The starting design is an antibody Fv that sits across the helices and neighbouring strands of an ABM domain-containing protein from Venturiales. Its structures, and every effect on binding described here, come from computational prediction rather than experiment.

Target: MAETEAVTLIAILSPKPGKKERVIELMKKIVDGVIANEMGALQYEMFEDINTQEICFVEKYADGAAQKLHENTAYFTESIGALVKEDLLSKDYELRFLKTTAGFHVRS

Starting design: VH: QVQLQQSGPELVKPGASVKISCKASGYNFTNSYINWVKQRPGQGLEWIGRIWPYYDSANYSEKFKGKATLTADKSSSTAYMHLSSLTSVDSAVYFCARPKGFWGFYLILHYWGQGTSVTVSS VL: DILLTQSPAILSVSPGERVSLSCRASQSTDGFVHWYQQRTNGSPRPLIKYASRLLSGIPSRFSGSGSGTDFTLNINSVESEDIADYFCQQTYQWPLTFGAGTKLELK

Here is the predicted structure of the unmutated complex.
Amino acid sequence: MAETEAVTLIAILSPKPGKKERVIELMKKIVDGVIANEMGALQYEMFEDINTQEICFVEKYADGAAQKLHENTAYFTESIGALVKEDLLSKDYELRFLKTTAGFHVRS
Amino acid sequence: QVQLQQSGPELVKPGASVKISCKASGYNFTNSYINWVKQRPGQGLEWIGRIWPYYDSANYSEKFKGKATLTADKSSSTAYMHLSSLTSVDSAVYFCARPKGFWGFYLILHYWGQGTSVTVSS
Amino acid sequence: DILLTQSPAILSVSPGERVSLSCRASQSTDGFVHWYQQRTNGSPRPLIKYASRLLSGIPSRFSGSGSGTDFTLNINSVESEDIADYFCQQTYQWPLTFGAGTKLELK
């Protein structure tokens, strides 16, 4: 059911003091891989919170298979592996699955 | 407080089936995999598989394909493991466990249920 | 599958002794090896993540080391409450695998 439906999620990473640029560096490798290889990723944007050290992602996938594929790519697993092994986060990252209730993504 | 509460002990006959539950509380049930682990006396721990509750979608160790079926009920925040065609080698304690975080690999299994004993008697 | 071989299978010790428990992987795990303690009739308790990082609330007499394929759990001075089974686990790749364990017992 959910596996065949579009998937929208946000992820929030909280870098340790002094580690934000390293987190961004590792996450950019993932972004580059998604741009180049994942046609099923309909939205994949990395944001920095204006007021905090947090890094936020807005992600949309055509279906659950595309989202699961994303987590199994070499560039994803390599960057996530480095992120956790280097102990770069002050707390566990947050992942929130979302259901679109109202609004639009791009004004056409 | 994160808690994983498992169903009680099972005594079953060879050839029967059993369904073990793992009720989660203290976190958003859809945000983490539930892993299942088998422990026979003296045999250590064996990873059976995991379920992603958001998708109700499971991955299995090859050894347990055809033996275990994992499901999740989001409305009750409960994961289930069904074991079929039971034999004496299936007598074990079964644990549900989850990492602290979302990723299905790299992370240590931080939270564990209390275990469910299954005894297959002739 | 990545096989984890633990040795010794049983280790008999007296309180105050220093012990080292071995975990060897059949191939590289990139340091994604973790250690658990399990007391009789208990659930596994995480001790050490990523080979060497001690989890919160775990006594400092526990430490971990290793890289590549060889990993070690050390208990600097064994206490009676440390009598338990100890398991290593890898989370580098599917399927997740555990070692068979080392039983730590009193002499």
């Amino acid at each position: 059911m959910a596996e065949t439906e579009a998937v929208t999620l946000i992820a929030i990473l909280s870098p340790k003091p002094g580690k934000k640029e390293r987190v961004i560096e590792l996450m950019k490798k993932i972004v580059d891989g998604v741009i180049a290889n994942e046609m099923g990723a309909l939205q994949y944007e990395m944001f920095e919170d204006i007021n905090t050290q947090e890094i936020c992602f807005v992600e949309k996938y055509a279906d659950g298979a595309a989202q699961k594929l994303h987590e199994n790519t070499a560039y994803f697993t390599e960057s996530i592996g480095a992120l956790v092994k280097e102990d770069l986060l002050s707390k566990d990252y947050e992942l929130r699955f979302l259901k679109t209730t109202a609004g639009f993504h791009v004004r056409s | 407080q994160v808690q994983l509460q498992q169903s009680g002990p099972e005594l079953v006959k060879p050839g029967a089936s059993v369904k073990i539950s793992c009720k989660a509380s203290g976190y958003n049930f859809t945000n983490s995999y539930i892993n299942w682990v088998k422990q026979r006396p003296g045999q250590g721990l064996e990873w059976i598989g995991r379920i992603w509750p958001y998708y109700d979608s499971a991955n299995y160790s090859e050894k347990f394909k055809g033996k275990a079926t994992l499901t999740a009920d989001k409305s009750s925040s409960t994961a289930y493991m069904h074991l079929s065609s039971l034999t004496s080698v299936d007598s074990a304690v079964y644990f549900c466990a989850r990492p602290k975080g979302f990723w299905g690999f790299y992370l240590i299994l931080h939270y564990w249920g209390q275990g469910t004993s299954v005894t297959v008697s002739s | 599958d990545i096989l984890l071989t633990q040795s010794p299978a049983i280790l008999s010790v007296s309180p105050g002794e220093r012990v080292s428990l071995s975990c060897r992987a059949s191939q590289s795990t990139d340091g994604f090896v973790h250690w658990y303690q399990q007391r009789t009739n208990g659930s596994p308790r995480p001790l050490i993540k990523y080979a060497s990082r001690l989890l919160s609330g775990i006594p400092s007499r526990f430490s971990g080391s290793g890289s590549g394929t060889d990993f070690t759990l050390n208990i600097n001075s064994v206490e009676s409450e440390d009598i338990a089974d100890y398991f290593c686990q890898q989370t580098y790749q599917w399927p997740l695998t555990f070692g068979a364990g080392t039983k730590l017992e009193l002499k």

Binder residues are marked HC (heavy chain) or LC (light chain) and numbered sequentially along each chain; unmarked residues are the target's. In CDR-H2, HC Trp52 and HC Tyr55 lie against the helix bearing Gln67 and Lys68. CDR-H3 sets HC Trp103 among Phe76, Ile80, Leu83, Val84 and Tyr93, while the light chain gathers around Val84, Lys85 and Asp87. Each trial edits the best design so far, called the parent.

The first trial assesses HC Phe102Leu with LC Asp30Trp, and predicted binding is far weaker than the parent's. In the parent, HC Phe102 rests on Tyr93 and Leu95, and LC Asp30 holds Lys85 through a salt bridge and a backbone hydrogen bond. The variant cannot be placed reliably, so the loss may reflect the missing ring, the missing charge or the added bulk.

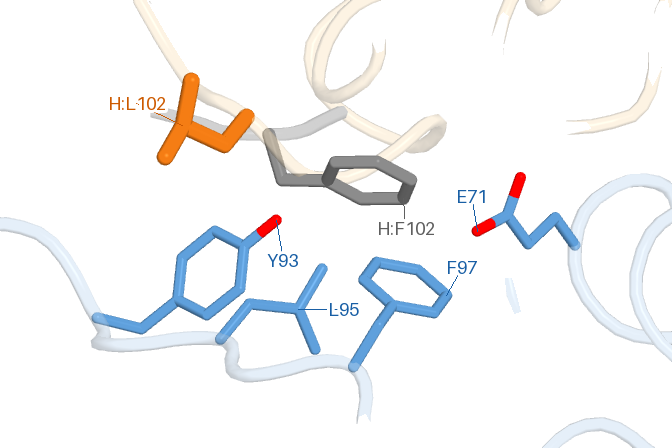
HC Phe102Leu near Glu71, Tyr93 and Leu95, with the old side chain gray, the new one orange and target residues blue. In every panel, a dashed line is a polar contact in that particular model; some don't hold up in repeat predictions, and the text doesn't count them.

Once LC Arg53Gln is made, the binder is predicted to grip about as tightly as the parent, which is retained. Arginine pairs with Asp87 and hydrogen-bonds to the backbone of Val84 and Lys85. Glutamine keeps only the Lys85 bond, while LC Tyr50 gains contact with that lysine. The Asp87 salt bridge therefore appears dispensable.

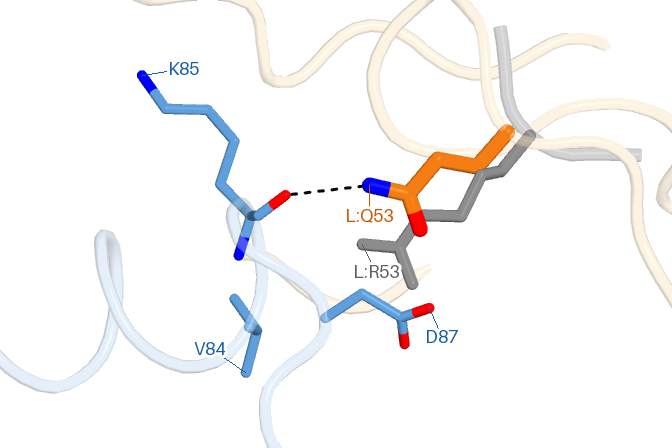
LC Arg53Gln beside Val84, Lys85 and Asp87.

With HC Ser57Asp and HC Tyr106Lys, the modelled grip is tighter than before, and both edits are carried forward. Aspartate replaces a hydrogen bond to Lys68 with a salt bridge, despite approaching the like-charged Glu3. HC Lys106 still lies along Thr77 and Gly81 but lacks tyrosine's Ile80 contact and bond to the Thr77 backbone. The new charge pair plausibly drives the gain, though neither edit is tested alone.

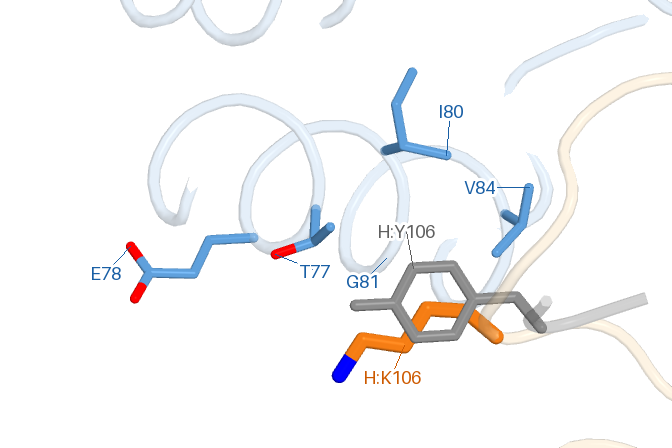
HC Tyr106Lys with Thr77, Ile80 and Gly81.

Next comes HC Trp103Ala, whose computed binding is far weaker than the parent's. The indole spans Phe76, Ile80, Leu83, Val84, Leu89 and Tyr93, whereas alanine offers only a backbone hydrogen bond to Tyr93. The binder shifts and HC Arg98 pairs with Asp92, but such polar contacts apparently cannot repay the loss of hydrophobic burial.

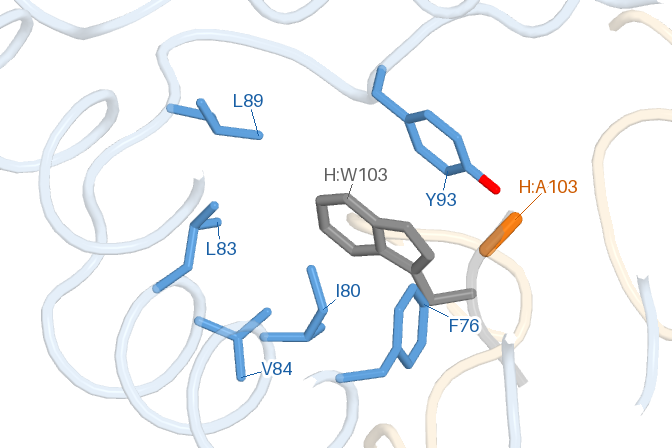
HC Trp103Ala among Phe76, Ile80, Val84 and Tyr93.

Once HC Asn31Leu and HC Trp103Tyr are made, the binder is expected to hold far more loosely than the parent. Leucine lacks the amide of HC Asn31, which hydrogen-bonds to the Leu95 backbone, and tyrosine brings a smaller, more polar ring to the hydrophobic patch. No dependable pose emerges, and either edit could be responsible.

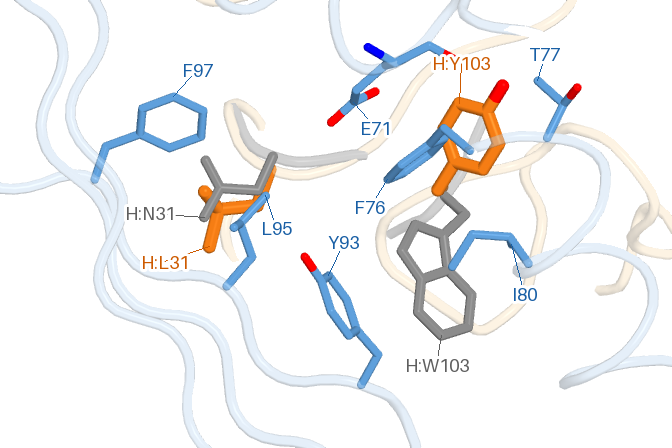
HC Trp103Tyr and HC Asn31Leu, overlaid on the parent's pose, near Phe76, Ile80, Tyr93 and Leu95.

When HC Trp103Tyr is paired with LC Phe32Leu, the predicted grip is far looser than before. In a shifted pose, tyrosine leaves Phe76, Ile80 and Val84 to lie against Glu71, Tyr93 and Leu95 and hydrogen-bond to Gln67. LC Leu32 keeps Lys85 but loses Gly81. Although the effects are confounded, the move suggests that an aromatic ring alone does not secure the hydrophobic patch.

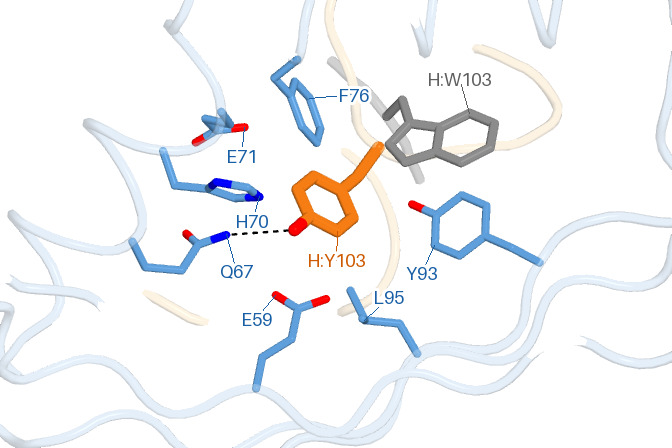
HC Trp103Tyr with Gln67, Glu71, Tyr93 and Leu95.

The following trial concerns HC Tyr55Leu with LC Arg53Trp, and modelled binding is weaker than the parent's. HC Tyr55 contacts Glu3, Gly64 and Lys68 and hydrogen-bonds to Gln67; leucine merely grazes Val7 and Gly64. LC Trp53 stays against Asp87 but loses the bonds to the target backbone. Both edits remove hydrogen bonds, which new ones elsewhere seemingly fail to offset.

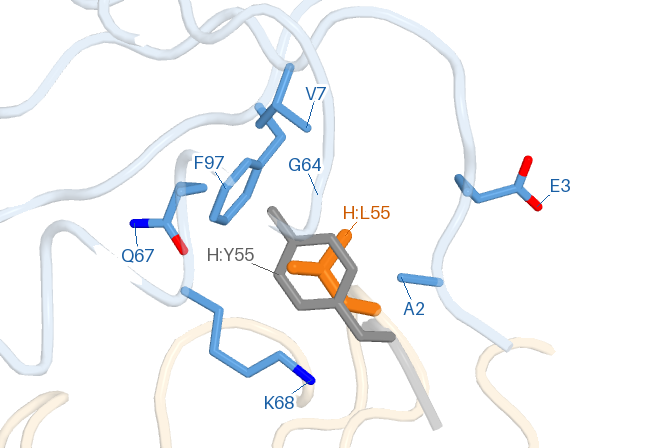
HC Tyr55Leu near Val7, Gly64, Gln67 and Lys68.

Once HC Tyr55Arg is made alone, the binder is predicted to grip more loosely than the parent. Arginine only brushes Val7, Gly64 and Phe97, the Gln67 bond disappears, and HC Trp52 loses Lys68 and Glu71. Tyrosine thus seems to support its neighbour's packing as well as its own, a role that neither arginine nor leucine fills.

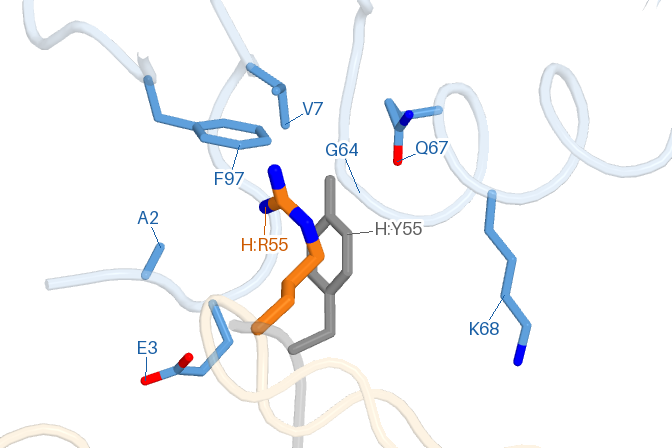
HC Tyr55Arg near Gly64, Gln67, Lys68 and Phe97.

The LC Phe32Ile variant's computed grip is looser than before. Phenylalanine lies over Gly81 and Lys85, while isoleucine makes no lasting contact. Glycine leaves a helix surface open to a flat ring, and shorter, branched side chains probably cannot reach it, as leucine's earlier loss of Gly81 also suggests.

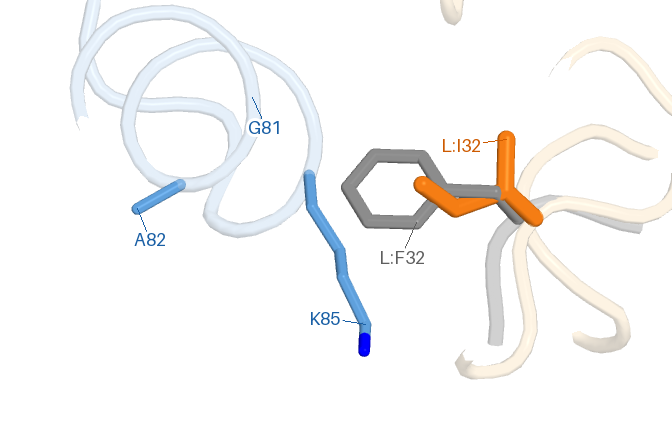
LC Phe32Ile beside Gly81, Ala82 and Lys85.

For HC Phe102His, predicted binding is stronger than the parent's, and the edit is carried forward. Histidine preserves the packing against Tyr93 and Leu95 and also meets Glu71, to which it hydrogen-bonds. A polar ring appears well suited to this boundary between hydrophobic and acidic surface.

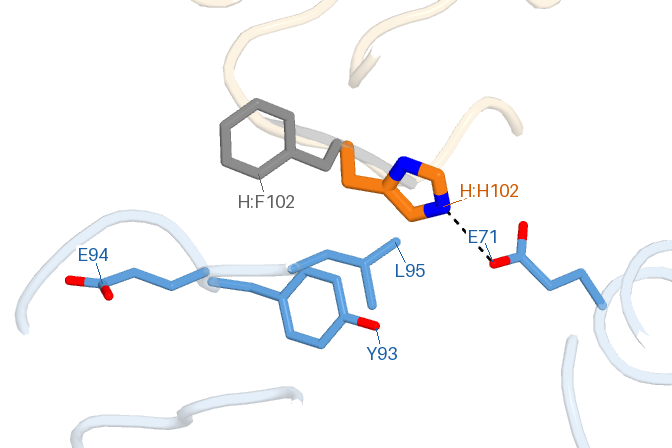
HC Phe102His with Glu71, Tyr93 and Leu95.

Once HC Tyr54Arg, HC Lys100Ser and HC Phe105Leu are made, the binder is expected to grip more tightly, and this variant becomes the parent. Arginine rests on Phe97 as tyrosine did, serine gives up lysine's contact with Asp92, and leucine only skims Thr77, against which HC Lys106 now settles. HC Trp52 also loses Phe97. These contacts do not readily explain the gain, and no single edit can be credited.

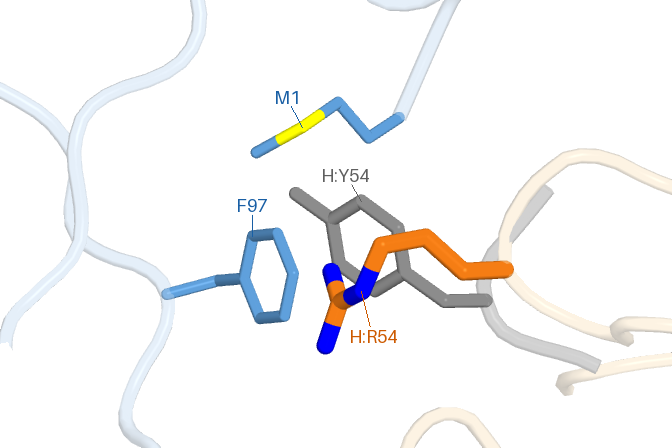
HC Tyr54Arg near Met1 and Phe97.

With HC Arg50His, HC Tyr55Val and LC Tyr50Trp together, the modelled grip is far looser than before. Histidine loses a marginal contact with Asn72, valine retains none of tyrosine's packing or its Gln67 bond, and LC Trp50 keeps Val84 but not Lys85. Removing HC Tyr55 probably contributes, given its earlier replacements, but its share is unknown.

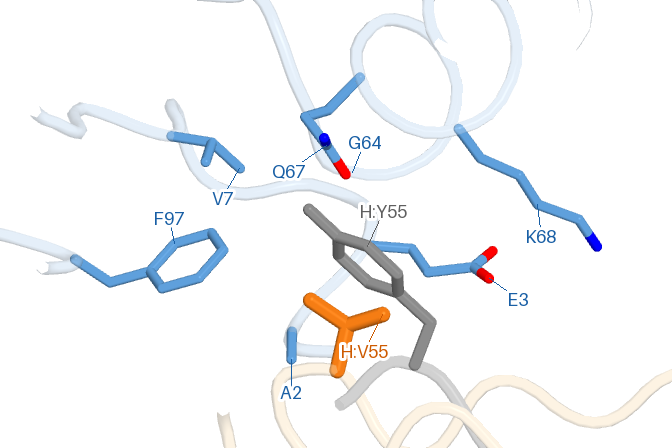
HC Tyr55Val near Glu3, Gly64, Gln67 and Lys68.

The variant assessed next combines HC Ser100Arg with LC Tyr50Trp, and its computed binding is weaker than the parent's. Arginine gains a salt bridge to Asp92, and tryptophan covers Val84 and Lys85 as tyrosine does, though LC Arg53 loses its bond to the Val84 backbone. The larger ring may disturb that neighbour, but the contacts give no clear explanation.

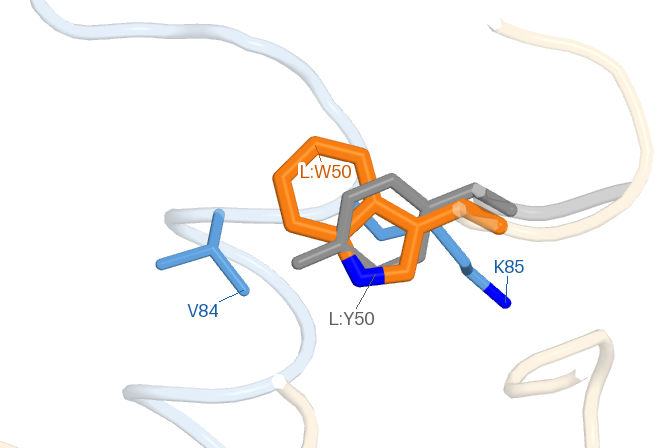
LC Tyr50Trp beside Val84 and Lys85.

Once HC Trp52Phe and HC Leu105Gln are made, the binder is predicted to hold more loosely than the parent. Tryptophan stretches across Gln67, Lys68 and Glu71, whereas phenylalanine finds no stable contact. Glutamine, like leucine, scarcely reaches Thr77, so the smaller ring is the likelier cause, although it is not isolated.

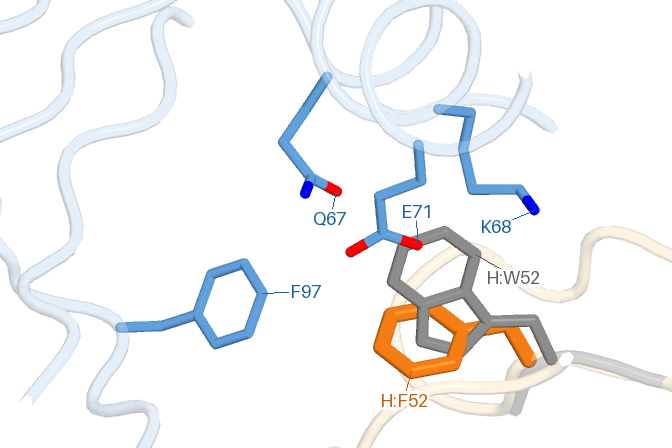
HC Trp52Phe with Gln67, Lys68 and Glu71.

The expected grip of the variant carrying LC Asp30Ser and LC Tyr50Asp is far looser than before. Serine forfeits the salt bridge and backbone hydrogen bond to Lys85. LC Asp50 only grazes Val84, where tyrosine covered both Val84 and Lys85, and it forms no replacement charge pair. Together, the edits appear to strip this end of the helix of both electrostatic and aromatic partners.

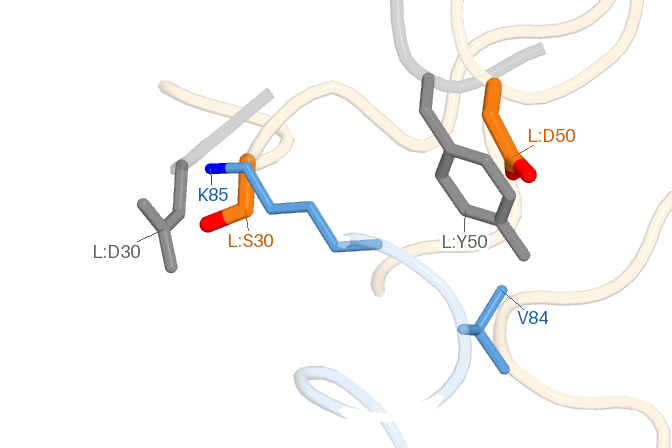
LC Tyr50Asp and LC Asp30Ser around Val84 and Lys85.

With HC Asn31Asp, HC Trp103Ile and LC Tyr50Pro under assessment, predicted binding is far weaker than the parent's. Aspartate loses the bond to the Leu95 backbone, isoleucine reaches Phe76 and Ile80 but not Val84 or Tyr93, and proline hardly meets Val84 or Lys85. Contact thins at every edited site, so the loss cannot be apportioned.

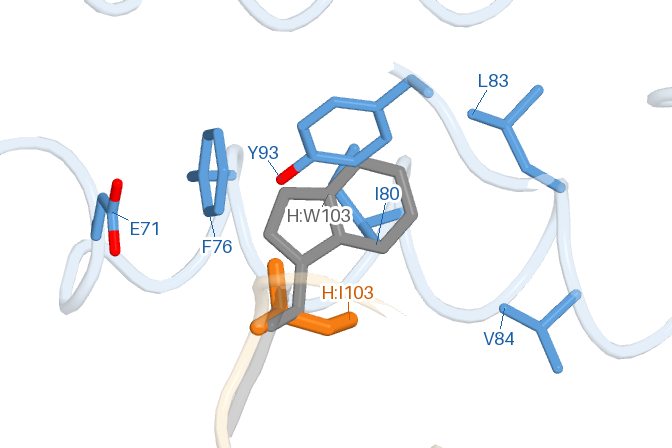
HC Trp103Ile among Phe76, Ile80, Val84 and Tyr93.

The best design overall carries HC Tyr54Arg, HC Ser57Asp, HC Lys100Ser, HC Phe102His, HC Phe105Leu and HC Tyr106Lys, with an unchanged light chain. It is predicted to bind far more strongly than the starting design, and its interface is modelled with confidence.

Final design: VH: QVQLQQSGPELVKPGASVKISCKASGYNFTNSYINWVKQRPGQGLEWIGRIWPRYDDANYSEKFKGKATLTADKSSSTAYMHLSSLTSVDSAVYFCARPSGHWGLKLILHYWGQGTSVTVSS VL: DILLTQSPAILSVSPGERVSLSCRASQSTDGFVHWYQQRTNGSPRPLIKYASRLLSGIPSRFSGSGSGTDFTLNINSVESEDIADYFCQQTYQWPLTFGAGTKLELK

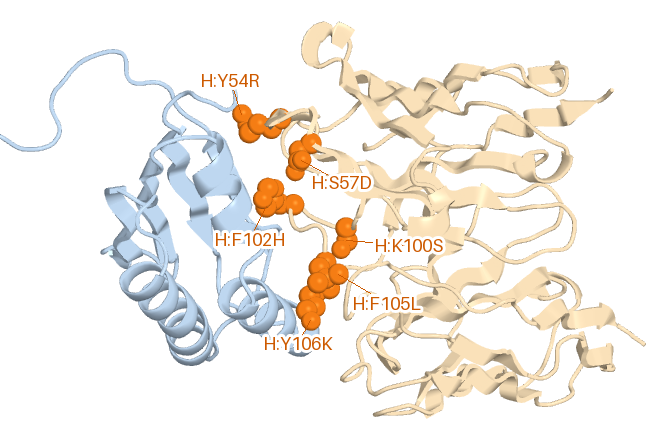
The final complex, with the target pale blue, the binder pale orange and side chains that differ from the start as orange spheres.

Against this target, the predictions favor large aromatic side chains along the helices: tryptophan at HC 103 for the patch formed by Phe76, Ile80, Val84 and Tyr93, tyrosine at HC 55 for Gln67 and its surroundings, and phenylalanine at LC 32 over Gly81. Single edits support each of these, while combined edits also point to keeping HC Trp52 and LC Tyr50.

Around these rings, the predictions favor partners for the target's charged residues, most clearly histidine at HC 102 for Glu71 and, less directly, aspartates at HC 57 for Lys68 and LC 30 for Lys85. Not every charge pair helps, since the one with Asp87 seems expendable and the one with Asp92 accompanies no improvement. The changes to avoid are those that trade the anchoring rings for smaller or more flexible side chains, even when new polar contacts appear elsewhere.